The binder covers a mostly helical patch on a bacterial ABM domain-containing protein, where two stretches of the chain lie side by side. One is largely polar and charged, while the other mixes glycines and aliphatic side chains with a few polar ones.

The target sequence: MIVVRITMHVLPEKQKELVQTILSMVEPMEKAAGCLSYALFCNMEDKNLLNLLEEWQTRKDLDQHLQSEIFGVLLGTKSLLTEPHGIHIHTIHQSEGMEAVLAIRGE

The starting design, a 66-residue minibinder: SEKEDERAYMKQRLKFLMNKIKEAINSGKLGEPETKAKLIDYIKQLIKLLKEHPSAMPIFIELLKQ

Structure prediction before any mutation:
């Protein structure tokens, strides 16, 4: 599983435009091959600090997406930002859930 | 490229605004204050986009021909 985190520092006057653009891509991305999750988050203390979190089944599926027009749309929002997109790609080798938490807590 | 990405963004933004305007006009609900307010807002956003980005008008005209 691959996790992608994209950080965006939007100009205050462009915040609505950036949010509308990304949210319009949520439904198509939820149907994209190998896309497990595509969700936009904002910092509750600063609505101009945005994080797009993506989860992909395989690196191959992610690589196809990175070449796609829809990813080009995301990169094309550069002019709405105070700095370039921060892009972080994480390969997940192990995933644990609540069972790991309960084991540590002796439950 | 960066230029290709900016064009992709602009085209998607124009399509989005055009579709929202068409949906509001075709809704049969233009008598409702909320629907009128949304339509006016989308039209203002479209006008602002066309004014602020010289590349937007050629793309907009191209989309209207389709």
């Amino acid at each position: 599983m691959i996790v992608v985190r994209i950080t965006m520092h939007v100009l205050p006057e462009k915040q609505k435009e950036l949010v509308q653009t990304i949210l319009s891509m949520v439904e198509p991305m939820e149907k994209a091959a190998g896309c497990l999750s595509y969700a936009l988050f904002c910092n509750m203390e600063d609505k101009n600090l945005l994080n797009l979190l993506e989860e992909w089944q395989t690196r191959k599926d992610l690589d196809q997406h990175l070449q796609s027009e829809i990813f080009g749309v995301l990169l094309g929002t550069k002019s709405l930002l105070t700095e370039p997109h921060g892009i972080h790609i994480h390969t997940i080798h192990q995933s644990e859930g609540m069972e790991a938490v309960l084991a540590i807590r002796g439950e | 490229s960066e230029k290709e990405d900016e064009r992709a963004y602009m085209k998607q933004r124009l399509k989005f605004l055009m579709n929202k305007i068409k949906e509001a006009i075709n809704s049969g609900k233009l008598g409702e204050p909320e629907t009128k307010a949304k339509l006016i807002d989308y039209i203002k956003q479209l006008i602002k986009l066309l004014k602020e980005h010289p590349s937007a008008m050629p793309i907009f005209i191209e989309l209207l021909k389709q």

All structures and outcomes here come from computation, and none has been checked at the bench. Each mutant carries one or two swaps in the binder and is compared with the parent, the best design up to that point.

Q45Y changes a glutamine on the binder's second helix that only grazes target K16 and Q20. The mutant ranks lower and cannot be placed reliably on the target. The ring may be too bulky for this spot, but there are no dependable contacts to confirm that.

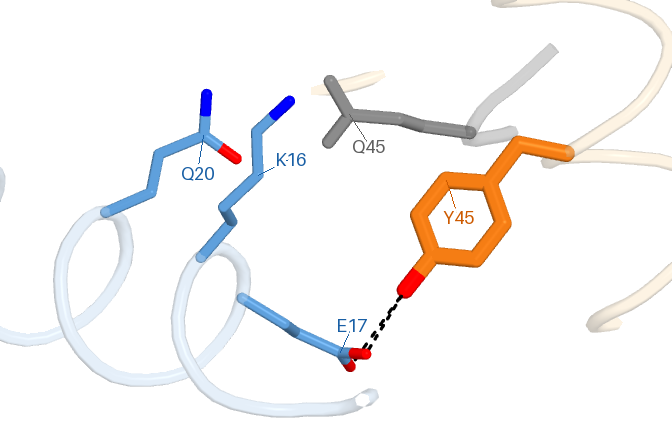
Q45Y beside target K16, E17 and Q20, with the old side chain in gray, the new one in orange and target residues in blue. Dashes in these pictures mark polar contacts in a single prediction; the discussion ignores those that don't recur across predictions.

Y9K replaces a first-helix tyrosine that hydrogen-bonds to target E17 and lies against E17, T21, V73, G76, T77 and L80. Predicted affinity falls sharply, and no convincing binding mode emerges. The ring bridges both stretches of the target, and a thin, charged lysine probably cannot fill that partly nonpolar space.

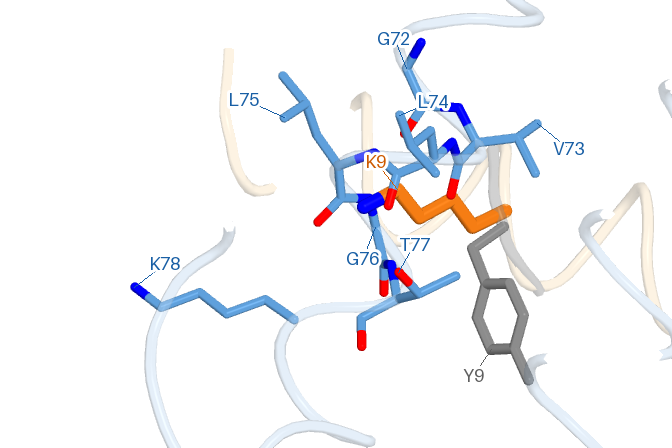
Y9K laid onto the parent's pose, with target residues G72 through K78.

R13K and E52F come together. Binder R13 rests against target E17 and Q20 and hydrogen-bonds to Q20, while binder E52 forms a salt bridge with target K14. The pair ranks far worse, with its placement uncertain. Lysine lacks arginine's flat, hydrogen-bond-rich head, and phenylalanine cannot form a salt bridge, so either swap could be responsible.

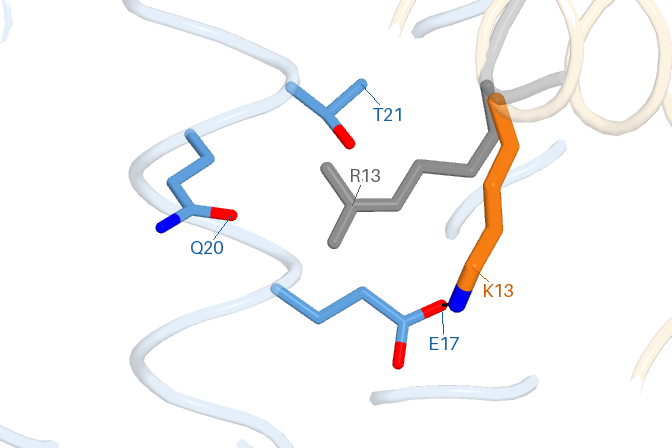
R13K with target E17, Q20 and T21.

A8I enlarges an alanine touching target V73, and D41L removes an aspartate paired with target K16. The calculation disfavors this mutant. Binder I8 still meets V73, but L41 finds no lasting partner. Binder E2 gains packing against target K78, while binder D5 and Y9 lose touch with target G72 and L80, respectively. The missing salt bridge or a nudge to the first helix could explain the drop.

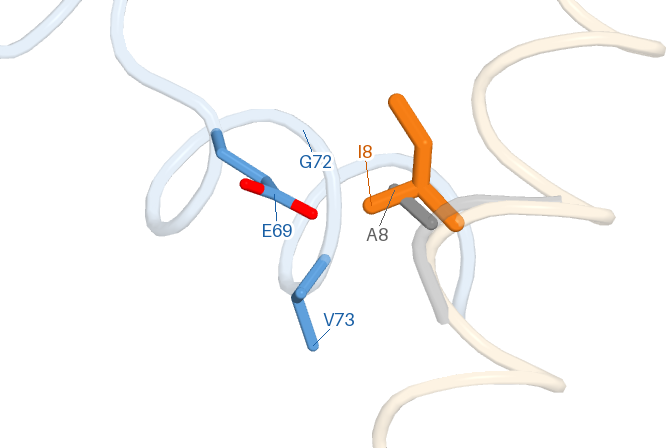
A8I with target E69, G72 and V73.

L49F puts a ring in place of a second-helix leucine that just brushes target E17. Predicted affinity rises, and this mutant becomes the parent. Binder F49 makes equally faint contact with E17, so the contacts do not explain the gain. The larger side chain may help support the binder's own helices.

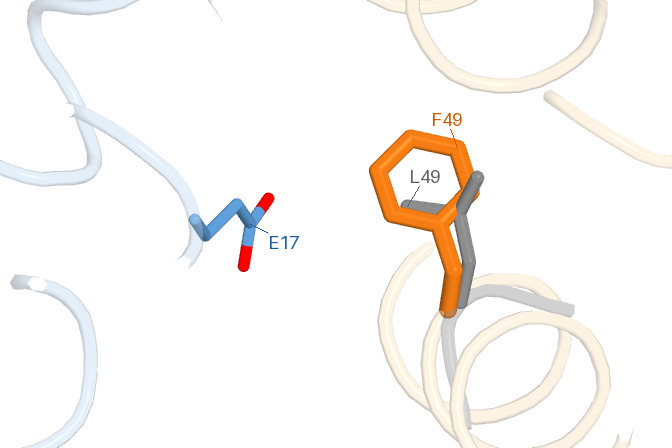
L49F next to target E17.

Y42K, made with F49 now in place, alters a second-helix tyrosine that lightly touches target Q20. It ranks worse. The lysine has no persistent contact with the target. Since little direct contact is lost, the tyrosine may matter more for the binder's own packing.

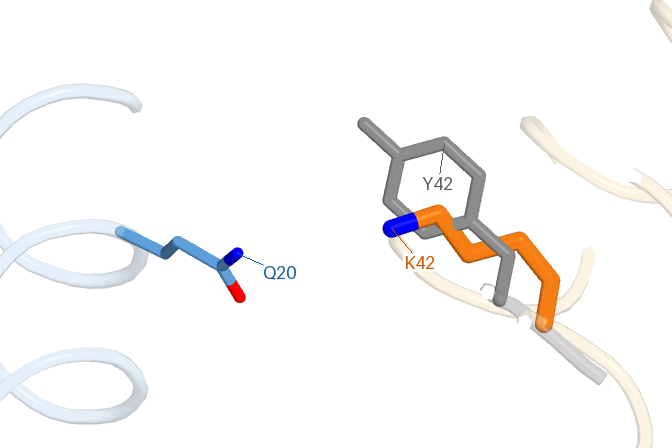
Y42K near target Q20.

K36R exchanges one positive side chain for another at a position with no stable target contact. The ranking is essentially unchanged, and the parent stays. Arginine also finds no steady partner, which fits a conservative swap away from the interface.

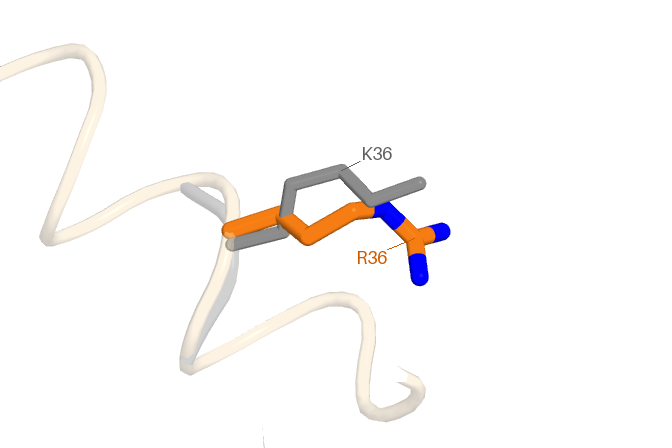
K36R, with no target residue near enough to draw.

Y9L is paired with H53Y. In this parent, binder Y9 hydrogen-bonds to target E17 and nestles among E17, T21, G76, T77 and L80, while binder H53, in a loop, skims target S79. The mutant ranks far lower and has no trustworthy pose. Leucine is hydrophobic but lacks tyrosine's reach and hydroxyl, a plausible cause, although the loop swap may contribute.

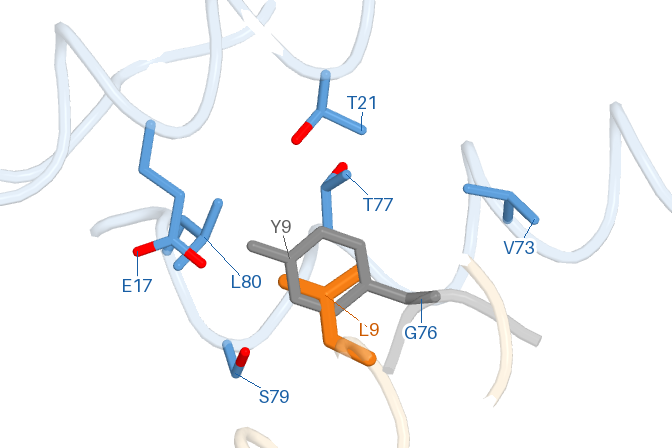
Y9L among target E17, T21, V73, G76, T77, S79 and L80.

R13S shortens the arginine that lies along target E17 and hydrogen-bonds to Q20. Predicted affinity falls. The serine makes a hydrogen bond to target T21 instead, which apparently does not make up for the long side chain's packing and its reach to Q20.

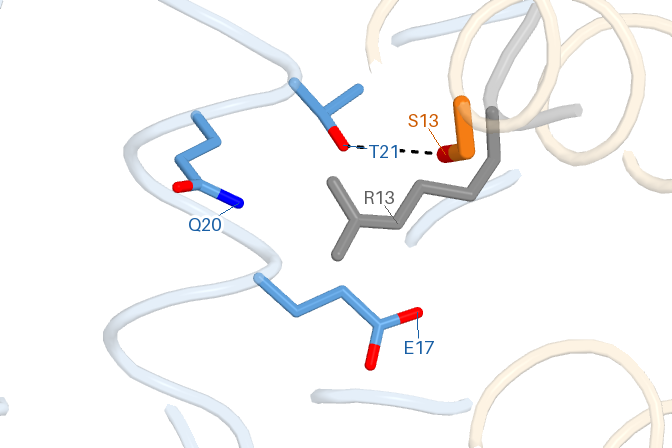
R13S facing target E17, Q20 and T21.

D5Q and Q45E alter an aspartate seated against target G72 and L75 and the glutamine near target K16 and Q20. Together they rank lower. Binder Q5 keeps only the L75 contact. Binder E45 forms a salt bridge with target K16, but binder D41 loses its own, so the new charge seems merely to trade one pairing for another. The separate costs of the swaps are unknown.

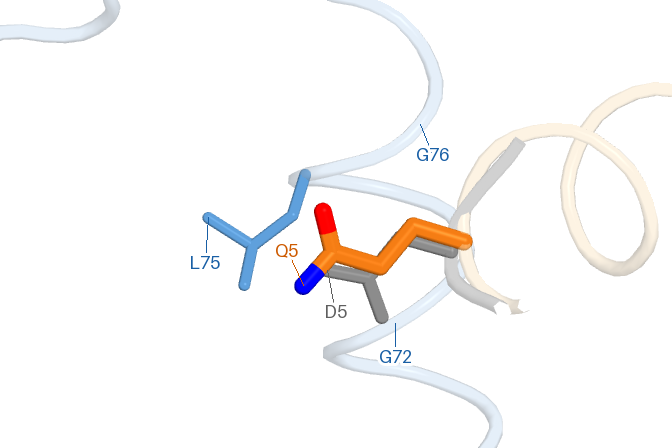
D5Q with target G72, L75 and G76.

Y9D and Q12P replace the bridging tyrosine and a glutamine that hydrogen-bonds to target S24 and touches V73. The calculation strongly disfavors the combination. The binder adopts a different pose, with D9 against target G76 and K78, salt-bridged to the latter, and P12 against target G72 and V73. Both the loss of the ring and proline's tendency to disrupt a helix could drive this rearrangement.

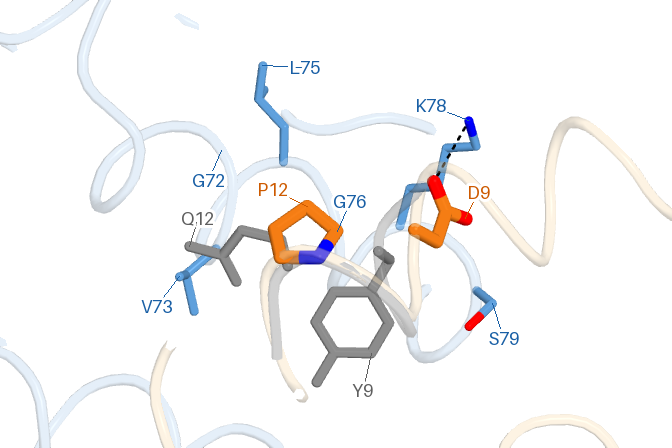
Y9D and Q12P with the parent laid onto the new pose, showing target G72, V73, L75, G76, K78 and S79.

Y9V sets a small, branched residue where the tyrosine spans from target E17 to L80. Predicted affinity drops steeply, and the binder's position becomes unreliable. As a single swap, it suggests that hydrophobic character alone is not enough here.

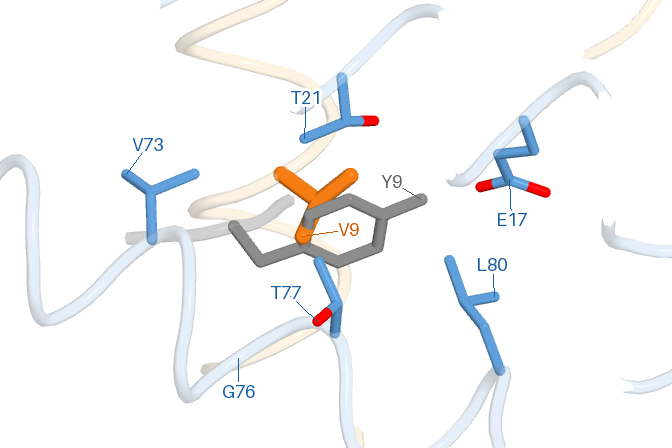
Y9V among target E17, T21, V73, G76, T77 and L80.

F16H changes the first-helix ring that covers target Q20 and S24. This mutant ranks below the parent. Histidine only brushes those residues, so the larger, less polar phenylalanine probably makes a better lid, even over polar side chains.

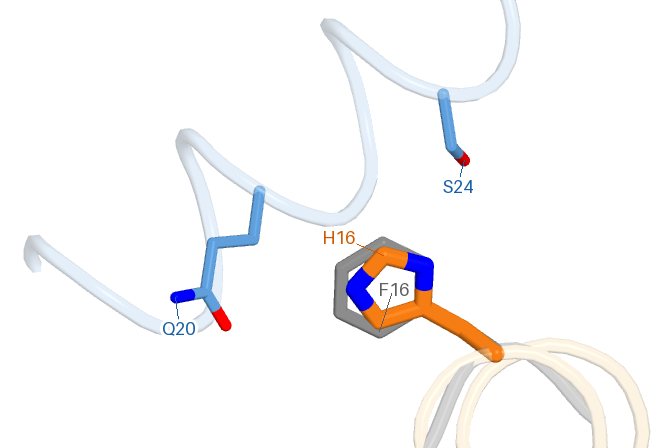
F16H over target Q20 and S24.

E6P and Y42E affect two residues at the fringe of the interface, close to target G76 and Q20, respectively. The result ranks much worse. Neither new residue holds a target contact, and binder E2 loses its salt bridge to target K78. Proline may distort the start of the first helix, adding to any cost of removing the tyrosine.

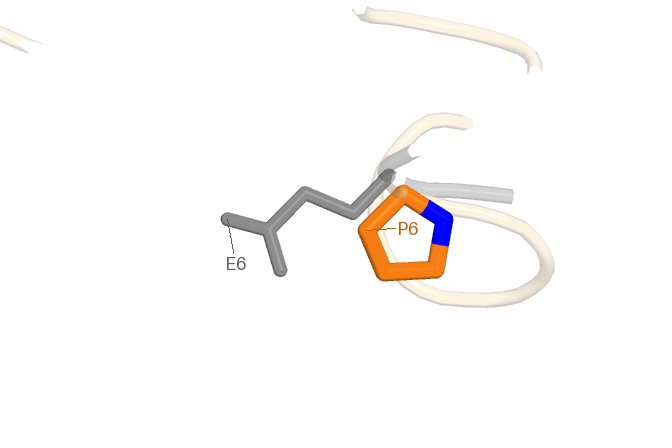
E6P with the parent laid onto the new pose and no target residue close enough to show.

Y9T and Y42N remove two tyrosines, one bonded to target E17 and the other grazing target Q20. There is a large fall in predicted affinity. Binder T9 hydrogen-bonds to the backbone of target V73 and touches G76 and T77, but no longer reaches E17, T21 or L80. Binder Q12 gains a hydrogen bond to the target's S24 backbone and contact with M25, and binder R13 settles against target Q20. These additions apparently cannot compensate for losing one or both rings.

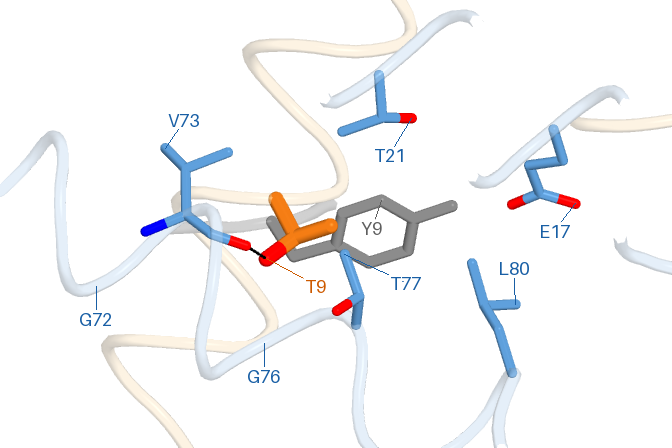
Y9T among target E17, T21, G72, V73, G76, T77 and L80.

A8V adds bulk to the alanine facing target V73. It ranks about level with the parent and is not carried forward. The valine touches target E69 as well as V73, while binder Y9 loses contact with target L80, so gain and loss may cancel.

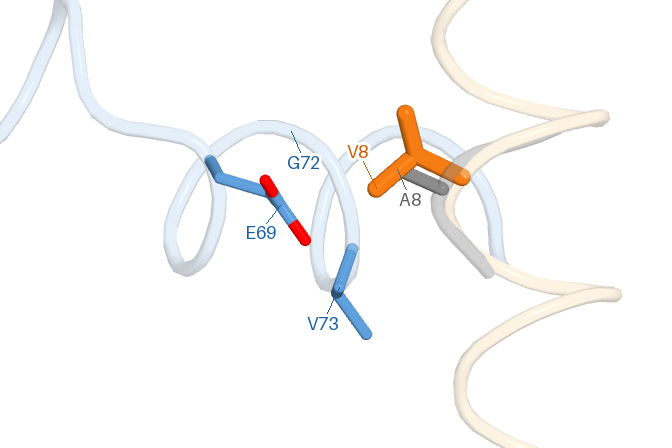
A8V with target E69, G72 and V73.

Y9K is now made on the F49 parent, again replacing the ring that lies between target E17 and the G76 region. It ranks far lower, with no dependable placement. Whatever binder F49 contributes, it does not appear to make up for the tyrosine.

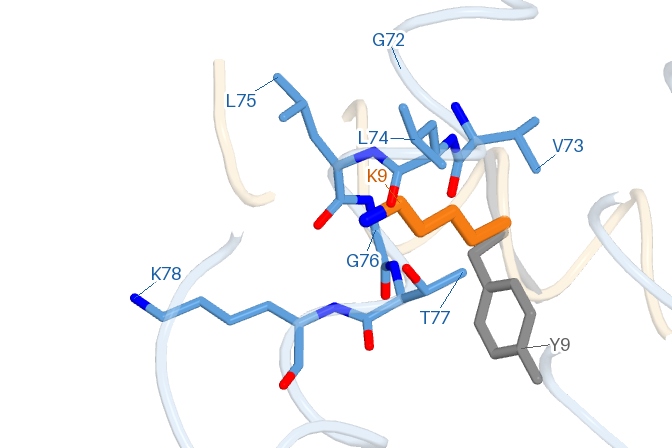
Y9K superimposed on the parent's pose, beside target G72 through K78.

R13N and H53K change the arginine that engages target E17 and Q20 and the histidine at the edge of target S79. The mutant is disfavored. Binder N13 only skims target E17 and T21, binder K53 stays marginal at S79, and binder Y9 loses its packing against E17. Reduced reach at position 13 would agree with R13S, though the two swaps are not separated here.

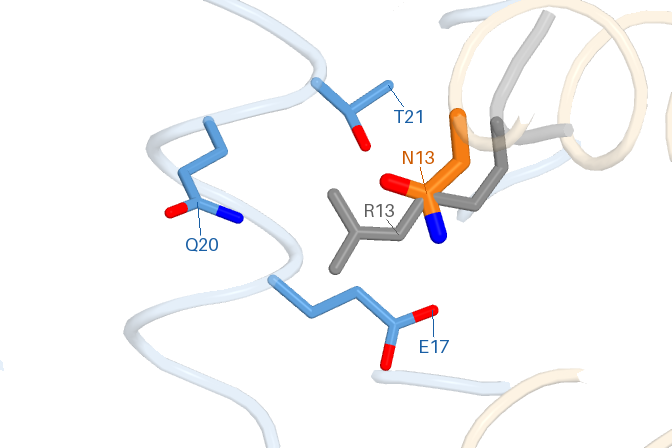
R13N with target E17, Q20 and T21.

E6F and K36R replace a glutamate that grazes target G76 and the lysine with no steady target partner. The pair ranks higher and becomes the parent. Binder F6 lightly touches target G76 and S79, and binder R36 still holds no contact. Because K36R alone makes no clear difference, E6F is the likelier source of the gain. A nonpolar ring may suit the surface around a glycine better than a carboxylate does, but such light contacts explain little.

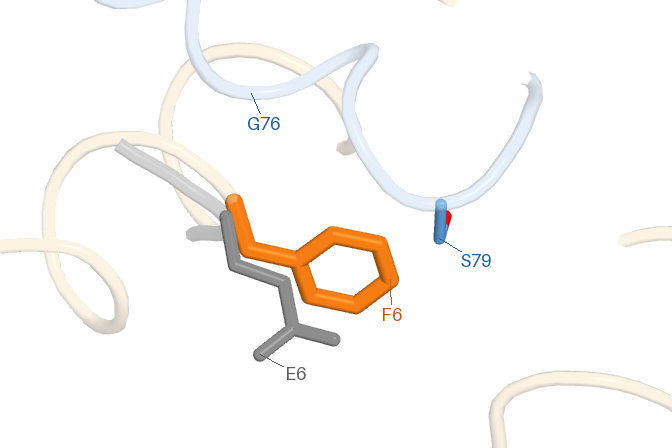
E6F beside target G76 and S79.

The best design in the series carries E6F, K36R and L49F. It ranks far better than the start, and its interface is predicted with confidence.

Its sequence: SEKEDFRAYMKQRLKFLMNKIKEAINSGKLGEPETRAKLIDYIKQLIKFLKEHPSAMPIFIELLKQ

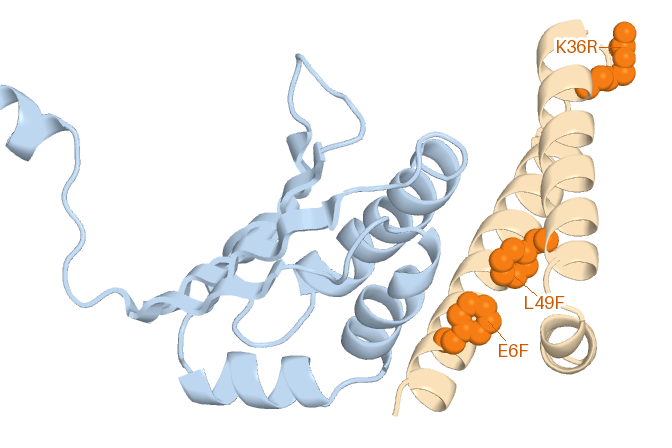
The whole final complex, with the target in pale blue, the binder in pale orange and the side chains that differ from the start as orange spheres.

Against this target, the predictions favor a helix with tyrosine at binder position 9, spanning target T21, G76, T77 and L80 and hydrogen-bonding to E17. They prefer a long arginine at binder position 13 for target E17 and Q20, and phenylalanine at 16 over target Q20 and S24. Binder D5, A8 and Q12 complete this face, with the first two against target G72, V73 and L75 and the glutamine bonded to target S24. Extra bulk at position 8 brings no predicted benefit. Around the rim, acidic binder residues E2, D41 and E52 pair with target K78, K16 and K14, respectively, although no mutant isolates their worth.

The calculation also favors aromatic residues at binder positions 42 and 49, and probably 6, even though they scarcely reach the target. The swaps it argues against are those that take the ring from position 9, shorten 13, or put a more polar residue at 16 or 42, along with tyrosine at 45. Prolines in the first helix and swaps that break the rim's salt bridges appear only in double mutants, but all of those rank lower.